# Side-chain substitutions in a minibinder for the Chlorobiaceae regulator of autolytic activity

The target was the regulator of autolytic activity from Chlorobiaceae.

Target sequence: MRQEQAGSPDPASLSLNSLRRITRALDIHSRKLYRECSITSPQFLCLHCLSGSGSQTLSSLAGELNLGISTTNGIVDRLEAKGLVARNRSRQDQRKVIVDITKEGSQLLGTIPELMSNHYRQAFGKLAPQDQRLLAELLGKLAGQLDTPAQQKRKTTNNTPVHHDIIESTGTDYQLHRPDSDQDKLAGLEMADAPQHP

Starting binder sequence: DDDDASNAVLKALFSLLFSRARALAEELLEDDDDDDDAREAMRFASAIKRRMDRAENENEMFEYIFIIQNLLHFLEAKVRRRRRNQ

A model of the two together, with the target as the first chain:
């Protein structure tokens, strides 16, 4: 299809535009929640782990987040300052810090599914059943090509530019908004700050 | 069933977002091997991916999508600042 633009839109361009619109729609709720609550990704996963597994030591949380103890301690500090978790020392071993999610933390965690799932379910549900299955199949195939092992990624030059274009276009409004300075770090504040706690 | 197709779509969308996050982190590490923030982001993204791969609950999947989107914004901002400073 050398001159498909003459008679119809190019399928790659249509697919890129559609994927960009889908990821933007999902991202709107993420940005709204971040703006209202200032919760970083590691902070949110921390809440998720506490909700699912119950009270945990700081060491157990660090393992679940796949982050260092110092970084995890800073994440918990931020959550505690927001009232989303509570930290206590174990009565049986005062050297162990036990972290619990609060009612406020549980309510915040539940907000994400409510904001995202209703909109998605309504849109997906309007598709005919055969289109639902076809969409799942085709997206799975595309994702599989992009999820190819690093060795193959290096050899093949990643010949699907669609994925890169989607990502570069999805962060427009959130990125254009003037966030607080020093939000350059993964934990929000901990990875930006030098260790200063005794 | 209908849940299976919906879940497959959510996992595929997550995979697209994850692949982008990994690519951005790798770009940062190729430019600066001592970028601890990019290295931690990659480790964290891997933890989320493993959880998403095992997920069967739709609400859980939306949580992981939210998390990976937030990580993407962090990485995109960091890449933009890196390019501006060069």
């Amino acid at each position: 299809m050398r001159q498909e633009q003459a008679g119809s839109p190019d399928p790659a361009s249509l697919s890129l535009n559609s994927l960009r619109r889908i990821t933007r729609a999902l991202d709107i709720h993420s940005r709204k929640l971040y703006r209202e609550c200032s919760i970083t990704s590691p902070q949110f996963l921390c809440l998720h782990c506490l909700s699912g597994s119950g009270s945990q030591t700081l060491s157990s949380l660090a393992g679940e987040l796949n982050l260092g103890i110092s970084t995890t301690n800073g994440i918990v500090d931020r959550l505690e300052a927001k009232g989303l978790v509570a930290r206590n020392r174990s009565r049986q071993d005062q050297r162990k810090v036990i972290v619990d999610i609060t009612k406020e933390g549980s309510q915040l965690l539940g907000t994400i599914p409510e904001l995202m799932s209703n909109h998605y379910r309504q849109a997906f549900g309007k598709l005919a059943p055969q289109d639902q299955r076809l969409l799942a199949e085709l997206l799975g195939k595309l994702a599989g090509q992009l999820d190819t092992p690093a060795q193959q990624k290096r050899k093949t030059t990643n010949n699907t530019p669609v994925h890169h274009d989607i990502i570069e276009s999805t962060g427009t409004d959130y990125q254009l908004h003037r966030p607080d300075s020093d939000q350059d770090k993964l934990a929000g504040l901990e990875m930006a700050d030098a260790p200063q706690h005794p | 069933d209908d849940d299976d197709a919906s879940n497959a779509v959510l996992k595929a969308l997550f995979s697209l977002l994850f692949s982008r996050a990994r690519a951005l982190a790798e770009e940062l590490l190729e430019d600066d091997d001592d970028d601890d923030d990019a290295r931690e982001a990659m480790r964290f993204a891997s933890a989320i991916k493993r959880r998403m791969d095992r997920a069967e609950n739709e609400n859980e999947m939306f949580e992981y999508i939210f998390i990976i989107q937030n990580l993407l914004h962090f990485l995109e901002a960091k890449v933009r600042r890196r390019r501006r400073n060069q």

All structures and outcomes here were computed rather than measured, and real binding may differ.

## The binder's second and third helices

The first variant had arginine in place of Lys49, leucine in place of Phe62 and glutamate in place of Phe66. Its predicted affinity declined relative to the starting design. Binder Phe66 had lain against the target's Ser30, Leu33, Phe44 and Ile112. Glutamate formed a salt bridge with target Arg31, but left the nonpolar residues and approached the like-charged Asp27, probably a poor exchange. Arg49 lost the salt bridge to target Asp147, while Leu62 kept its predecessor's partners.

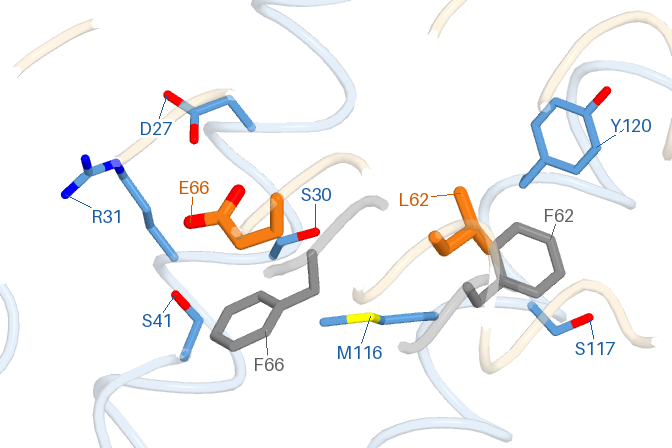
Glutamate in place of Phe66 and leucine in place of Phe62 near target Asp27, Arg31 and Met116, with old side chains gray, new ones orange and target residues blue. The close-ups each come from a single predicted structure, whose polar contacts are dashed; the text follows the consensus of the predictions, so the two can differ.

Tryptophan in place of Arg43, with isoleucine in place of Gln69, looked like a step backward in the model. Trp43 reached the target's Gln175, Arg178 and Pro179. Isoleucine, however, could not reproduce glutamine's hydrogen bonds to target Ser30 and the Thr23 backbone, which may have outweighed the added packing.

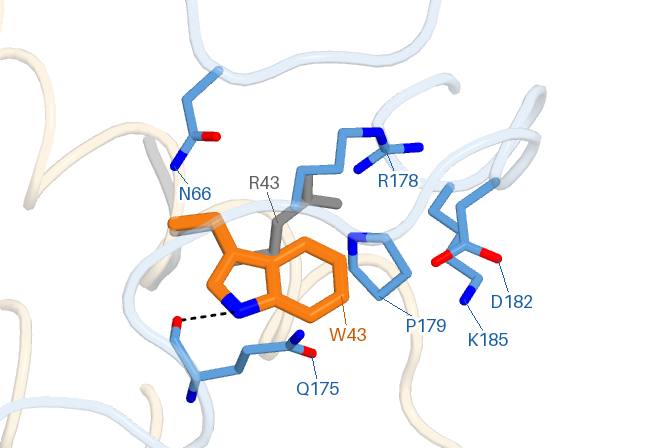
Tryptophan in place of Arg43 near target Asn66, Gln175 and Arg178, with the old binder superimposed on the new pose.

With glutamine in place of Asn59 and arginine in place of both Ile67 and Glu76, the predicted complex appeared far less stable. Binder Ile67 had rested on the target's Ser41, Phe44 and Leu45, whereas arginine only grazed that region. A long, charged side chain probably suited this largely nonpolar surface badly. Positions 59 and 76 changed little in their contacts.

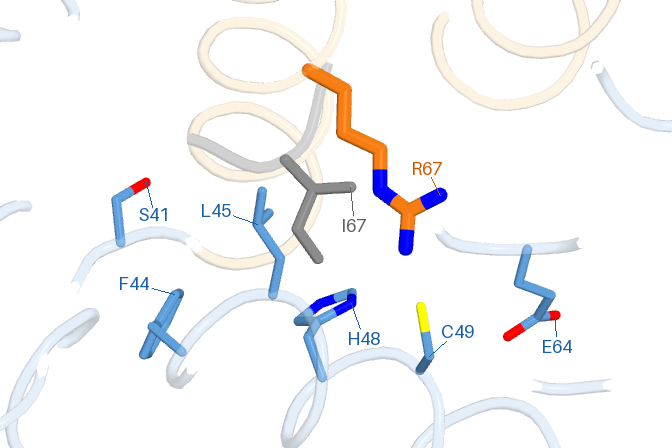
Arginine in place of Ile67 beside target Ser41, Phe44 and Leu45.

## Contacts across the binder's three helices

A variant with threonine in place of Val9 and lysine in place of Glu58 was built from the working design, still the starting sequence. It was predicted to be the weaker binder. The more polar threonine loosened valine's packing against target Tyr120, Phe124, Leu135 and Ala136, and the charge reversal at position 58 removed a salt bridge to target Arg121. Either could have been responsible.

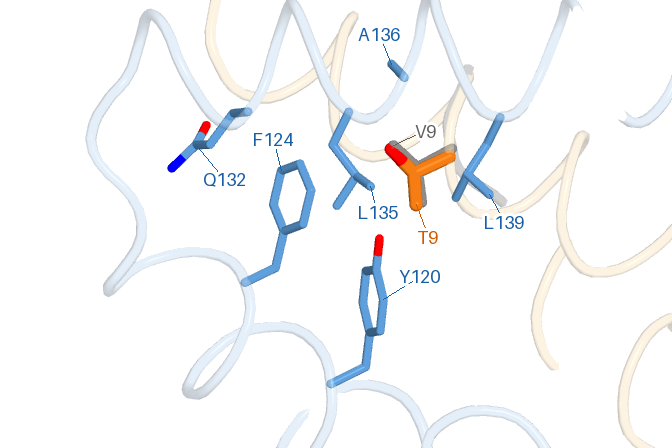
Threonine in place of Val9 among target Tyr120, Phe124 and Leu135.

Modelled with threonine in place of Ser19 and tyrosine in place of Phe44, the binder bound less favorably. Tyr44 kept the target's Leu45 and Leu67 and reached Leu186, but lost Ser41, Pro42 and Leu65, perhaps because its hydroxyl was hard to accommodate. Thr19 lost contact with target Leu146.

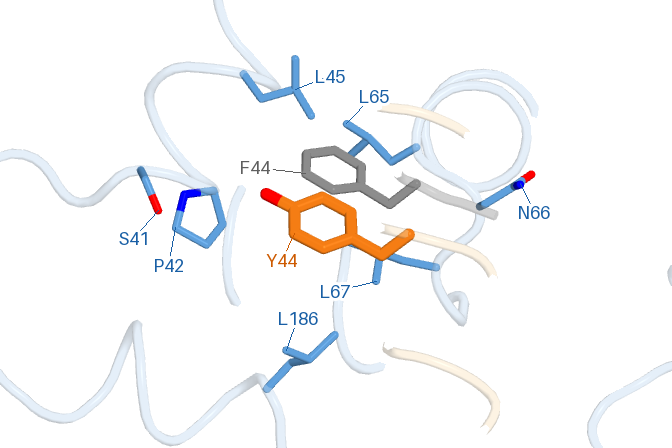
Tyrosine in place of binder Phe44 near target Pro42, Leu45 and Leu67.

Arginine in place of Asp36, with aspartate in place of Glu40, left computed affinity on par with the working design. Position 36 made no lasting contact in either form. The shorter Asp40 gave up packing on target Leu67 and a hydrogen bond to Thr71, which suggested that these contributed little.

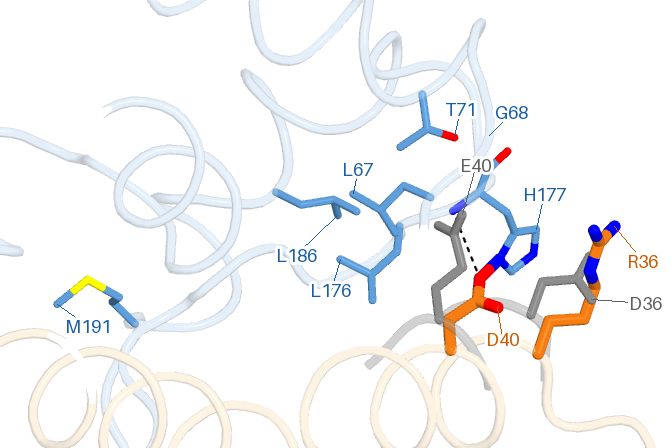
Aspartate in place of Glu40 and arginine in place of Asp36 near target Leu67 and Thr71.

Aspartate in place of Ser19 and leucine in place of Phe74 looked, in prediction, like a setback. The binder's ring at position 74 had packed against target Asp184, Lys185 and Leu186, while the smaller leucine merely brushed residues farther along the chain. Asp19 also lost target Leu146, so the cost could not be assigned to one site.

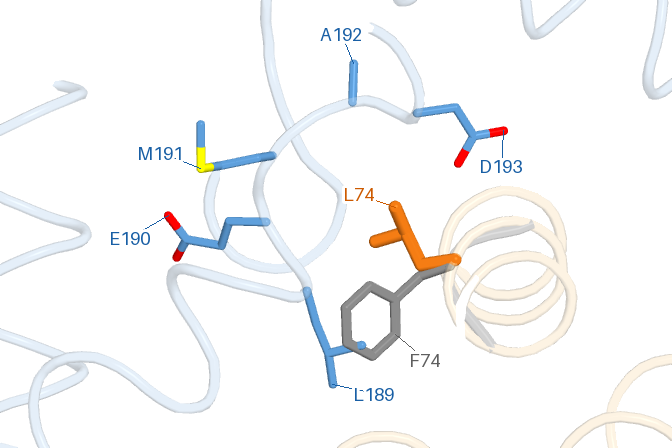
Leucine in place of Phe74 near target Leu189, Met191 and Ala192, with the old binder superimposed on the new pose.

Carrying asparagine in place of Asp31, glutamate in place of Asp36 and isoleucine in place of Glu63, the modelled complex appeared more stable. Binder Glu63 had hydrogen-bonded to target His48 beside the nonpolar Leu109 and Pro113. Isoleucine packed against these residues and Ile112 as well. Since positions 31 and 36 made no lasting contact, this closer chemical match was the likeliest cause, although the pose also shifted. All three substitutions entered the working design.

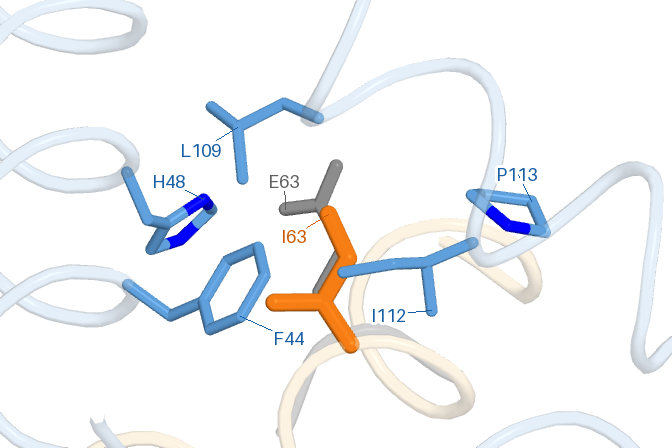
Isoleucine in place of Glu63 among target His48, Leu109, Ile112 and Pro113.

## The binder's first and third helices and their neighbors

The next variant had isoleucine in place of Val9, arginine in place of Leu17 and glutamine in place of Tyr64. It was expected to bind more weakly than the new working design. Ile9 added target Phe124, and Arg17 hydrogen-bonded to the target's Thr23 backbone. Gln64, though, lost tyrosine's packing and hydrogen bond with target His48, plausibly the greater change.

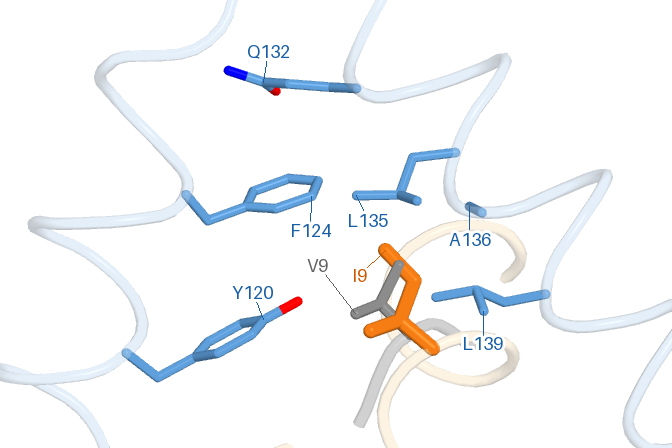
Isoleucine in place of Val9 among target Tyr120, Phe124 and Leu139.

In the modelled complex, valine in place of both Ser6 and Asp37, with tyrosine in place of Phe66, made binding less favorable. Tyr66 lost the target's Leu33 and Met116, suggesting that a hydroxyl fitted poorly there. Val6 no longer hydrogen-bonded to target Tyr120, and Val37 lost target Gly188.

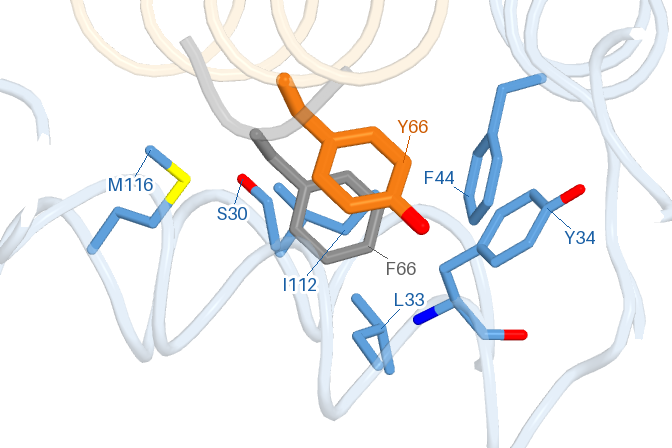
Tyrosine in place of Phe66 near target Leu33, Ile112 and Met116.

With tyrosine in place of Arg50, alanine in place of Gln69 and phenylalanine in place of Asn70, predicted affinity fell sharply. Alanine lost the polar contacts of binder Gln69, and Tyr50 found no partner. Phe70 packed on target Ser41, Pro42 and Glu190, but its bulk may have displaced the binder, whose pose shifted.

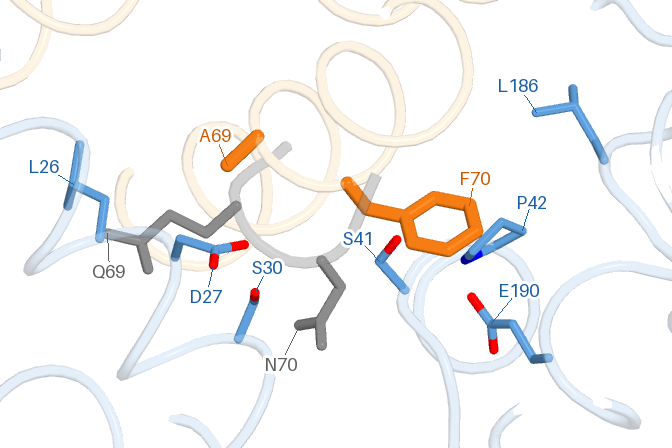
Phenylalanine in place of Asn70 and alanine in place of Gln69 near target Asp27, Ser30 and Ser41.

Proline in place of Ala8, with aspartate in place of Asn59, made no clear difference to predicted binding. Position 8 still only skimmed target Ala136, and position 59 still rested on target Pro113. The working design was retained.

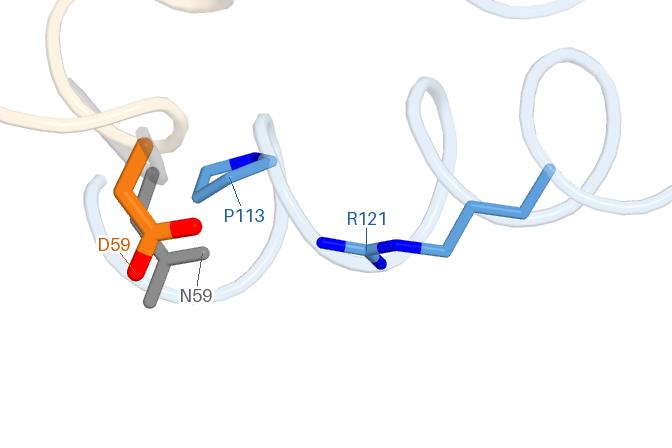
Aspartate in place of Asn59 near target Pro113 and Arg121.

With tyrosine in place of Arg43 and leucine in place of Phe66, the computed complex appeared as stable as before. Leu66 kept the ring's partners and added target His29 and Pro113, suggesting that this site needed nonpolar character more than aromaticity. Tyr43 met target Asn66, whereas arginine had been contacting Leu176 and His177. Neither substitution was kept.

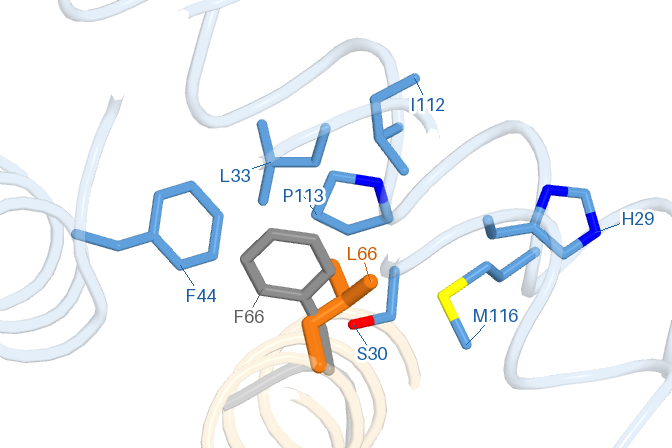
Leucine in place of Phe66 among target Leu33, Phe44, Ile112 and Met116.

Another variant had aspartate in place of Ser6, arginine in place of Glu36 and threonine in place of Asn70. It was predicted to be neither stronger nor weaker than the working design. Asp6 kept its packing but lost the hydrogen bonds to target Tyr120, while Thr70 gained one to target Ser41, perhaps in compensation. Arg36 remained clear of the target.

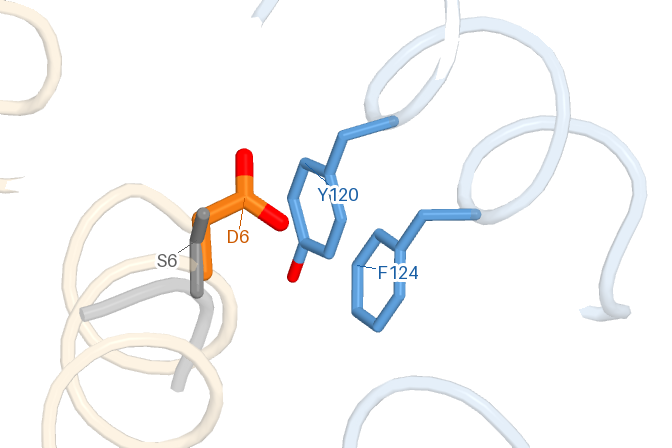
Aspartate in place of Ser6 beside target Tyr120 and Phe124.

Methionine in place of Ile67, threonine in place of Gln69 and serine in place of Asn70 gave less favorable modelled binding. Met67 preserved isoleucine's contacts, and Ser70 touched target Tyr34. Thr69 seemed too short to hydrogen-bond to target Thr23 and Ser30, again pointing to the value of glutamine there.

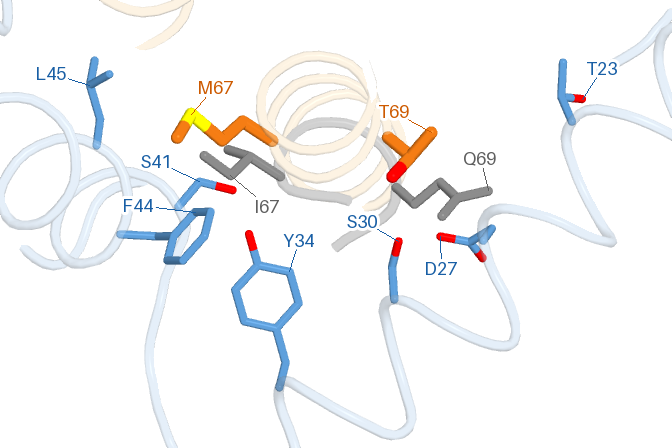
Methionine in place of Ile67 and threonine in place of Gln69 near target Asp27, Ser30 and Leu45.

## The edges of the interface

With alanine in place of Glu40 and glycine in place of Asn70, predicted affinity improved over the working design. Neither small residue made firm contact, and position 40 lost its packing on target Leu189, so their own contacts did not explain the gain. The pose shifted, however, and binder Phe66 gained packing and a backbone hydrogen bond with target Tyr34. Trimming the side chains may have let the binder settle better. Both substitutions were carried forward.

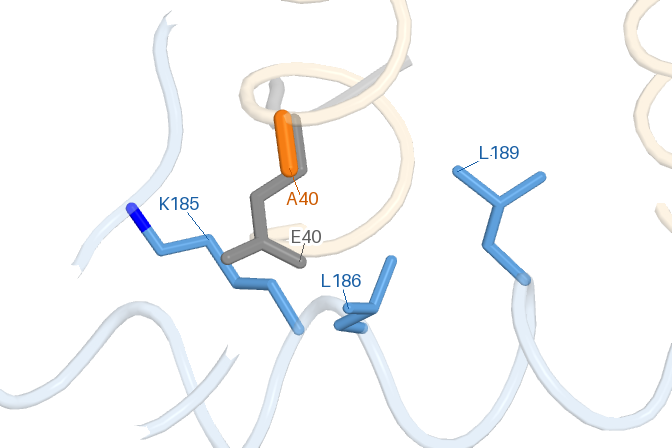
Alanine in place of Glu40 near target Lys185, Leu186 and Leu189.

Glutamine in place of Asp37, with aspartate in place of Asn59, looked like an even trade in the model. Gln37 lost contact with target Lys185, while Asp59 gained a salt bridge to target Arg121. The working design stayed unchanged.

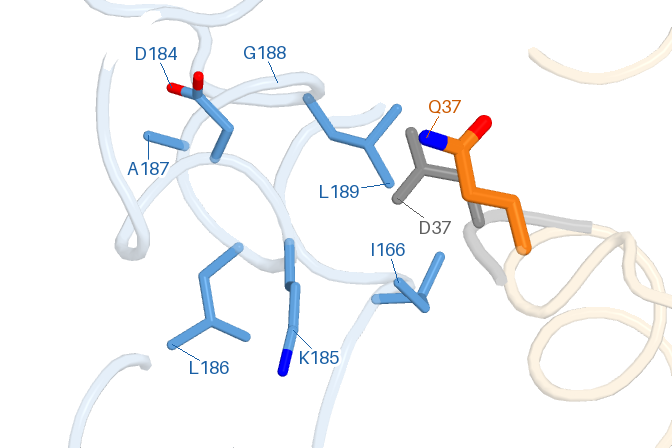
Glutamine in place of Asp37 near target Asp184, Lys185 and Leu186.

## The interface as a whole

The best design carried Asn31, Glu36, Ala40, Ile63 and Gly70. It was predicted to bind far better than the starting design, with a confidently modelled interface.

Final binder sequence: DDDDASNAVLKALFSLLFSRARALAEELLENDDDDEDARAAMRFASAIKRRMDRAENENEMFIYIFIIQGLLHFLEAKVRRRRRNQ

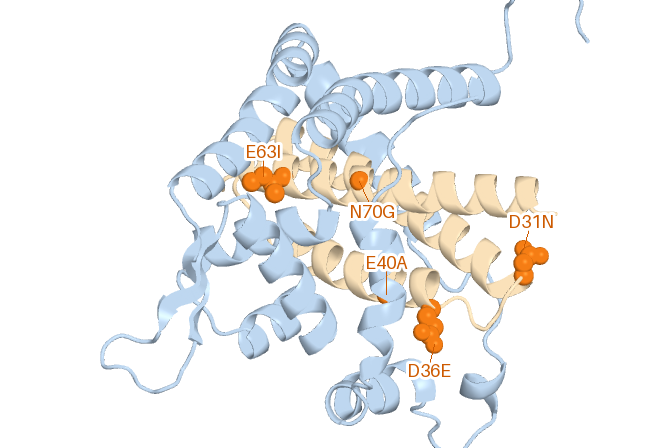
The final complex, with the target pale blue, the binder pale orange and side chains that differ from the start shown as orange spheres.

Because substitutions were always combined, preferences at single positions remained inferences. The predictions favored a nonpolar face on the binder's third helix: Phe62 against target Met116 and Tyr120, Ile63 against Leu109 and Ile112, phenylalanine or leucine at position 66 against Leu33 and Phe44, and Ile67 against Phe44 and Leu45. Binder Val9, Phe44 and Phe74 extended this packing.

Around that face, the predictions favored keeping binder Gln69 for its hydrogen bond to target Ser30, Tyr64 for target His48, and Glu58 opposite target Arg121. Small residues suited binder positions 40 and 70, while positions 36 and 59 seemed tolerant. The changes to avoid were a charge at binder position 66 or 67, an added hydroxyl at 9, 44 or 66, a bulky ring at 70, and the loss of Gln69.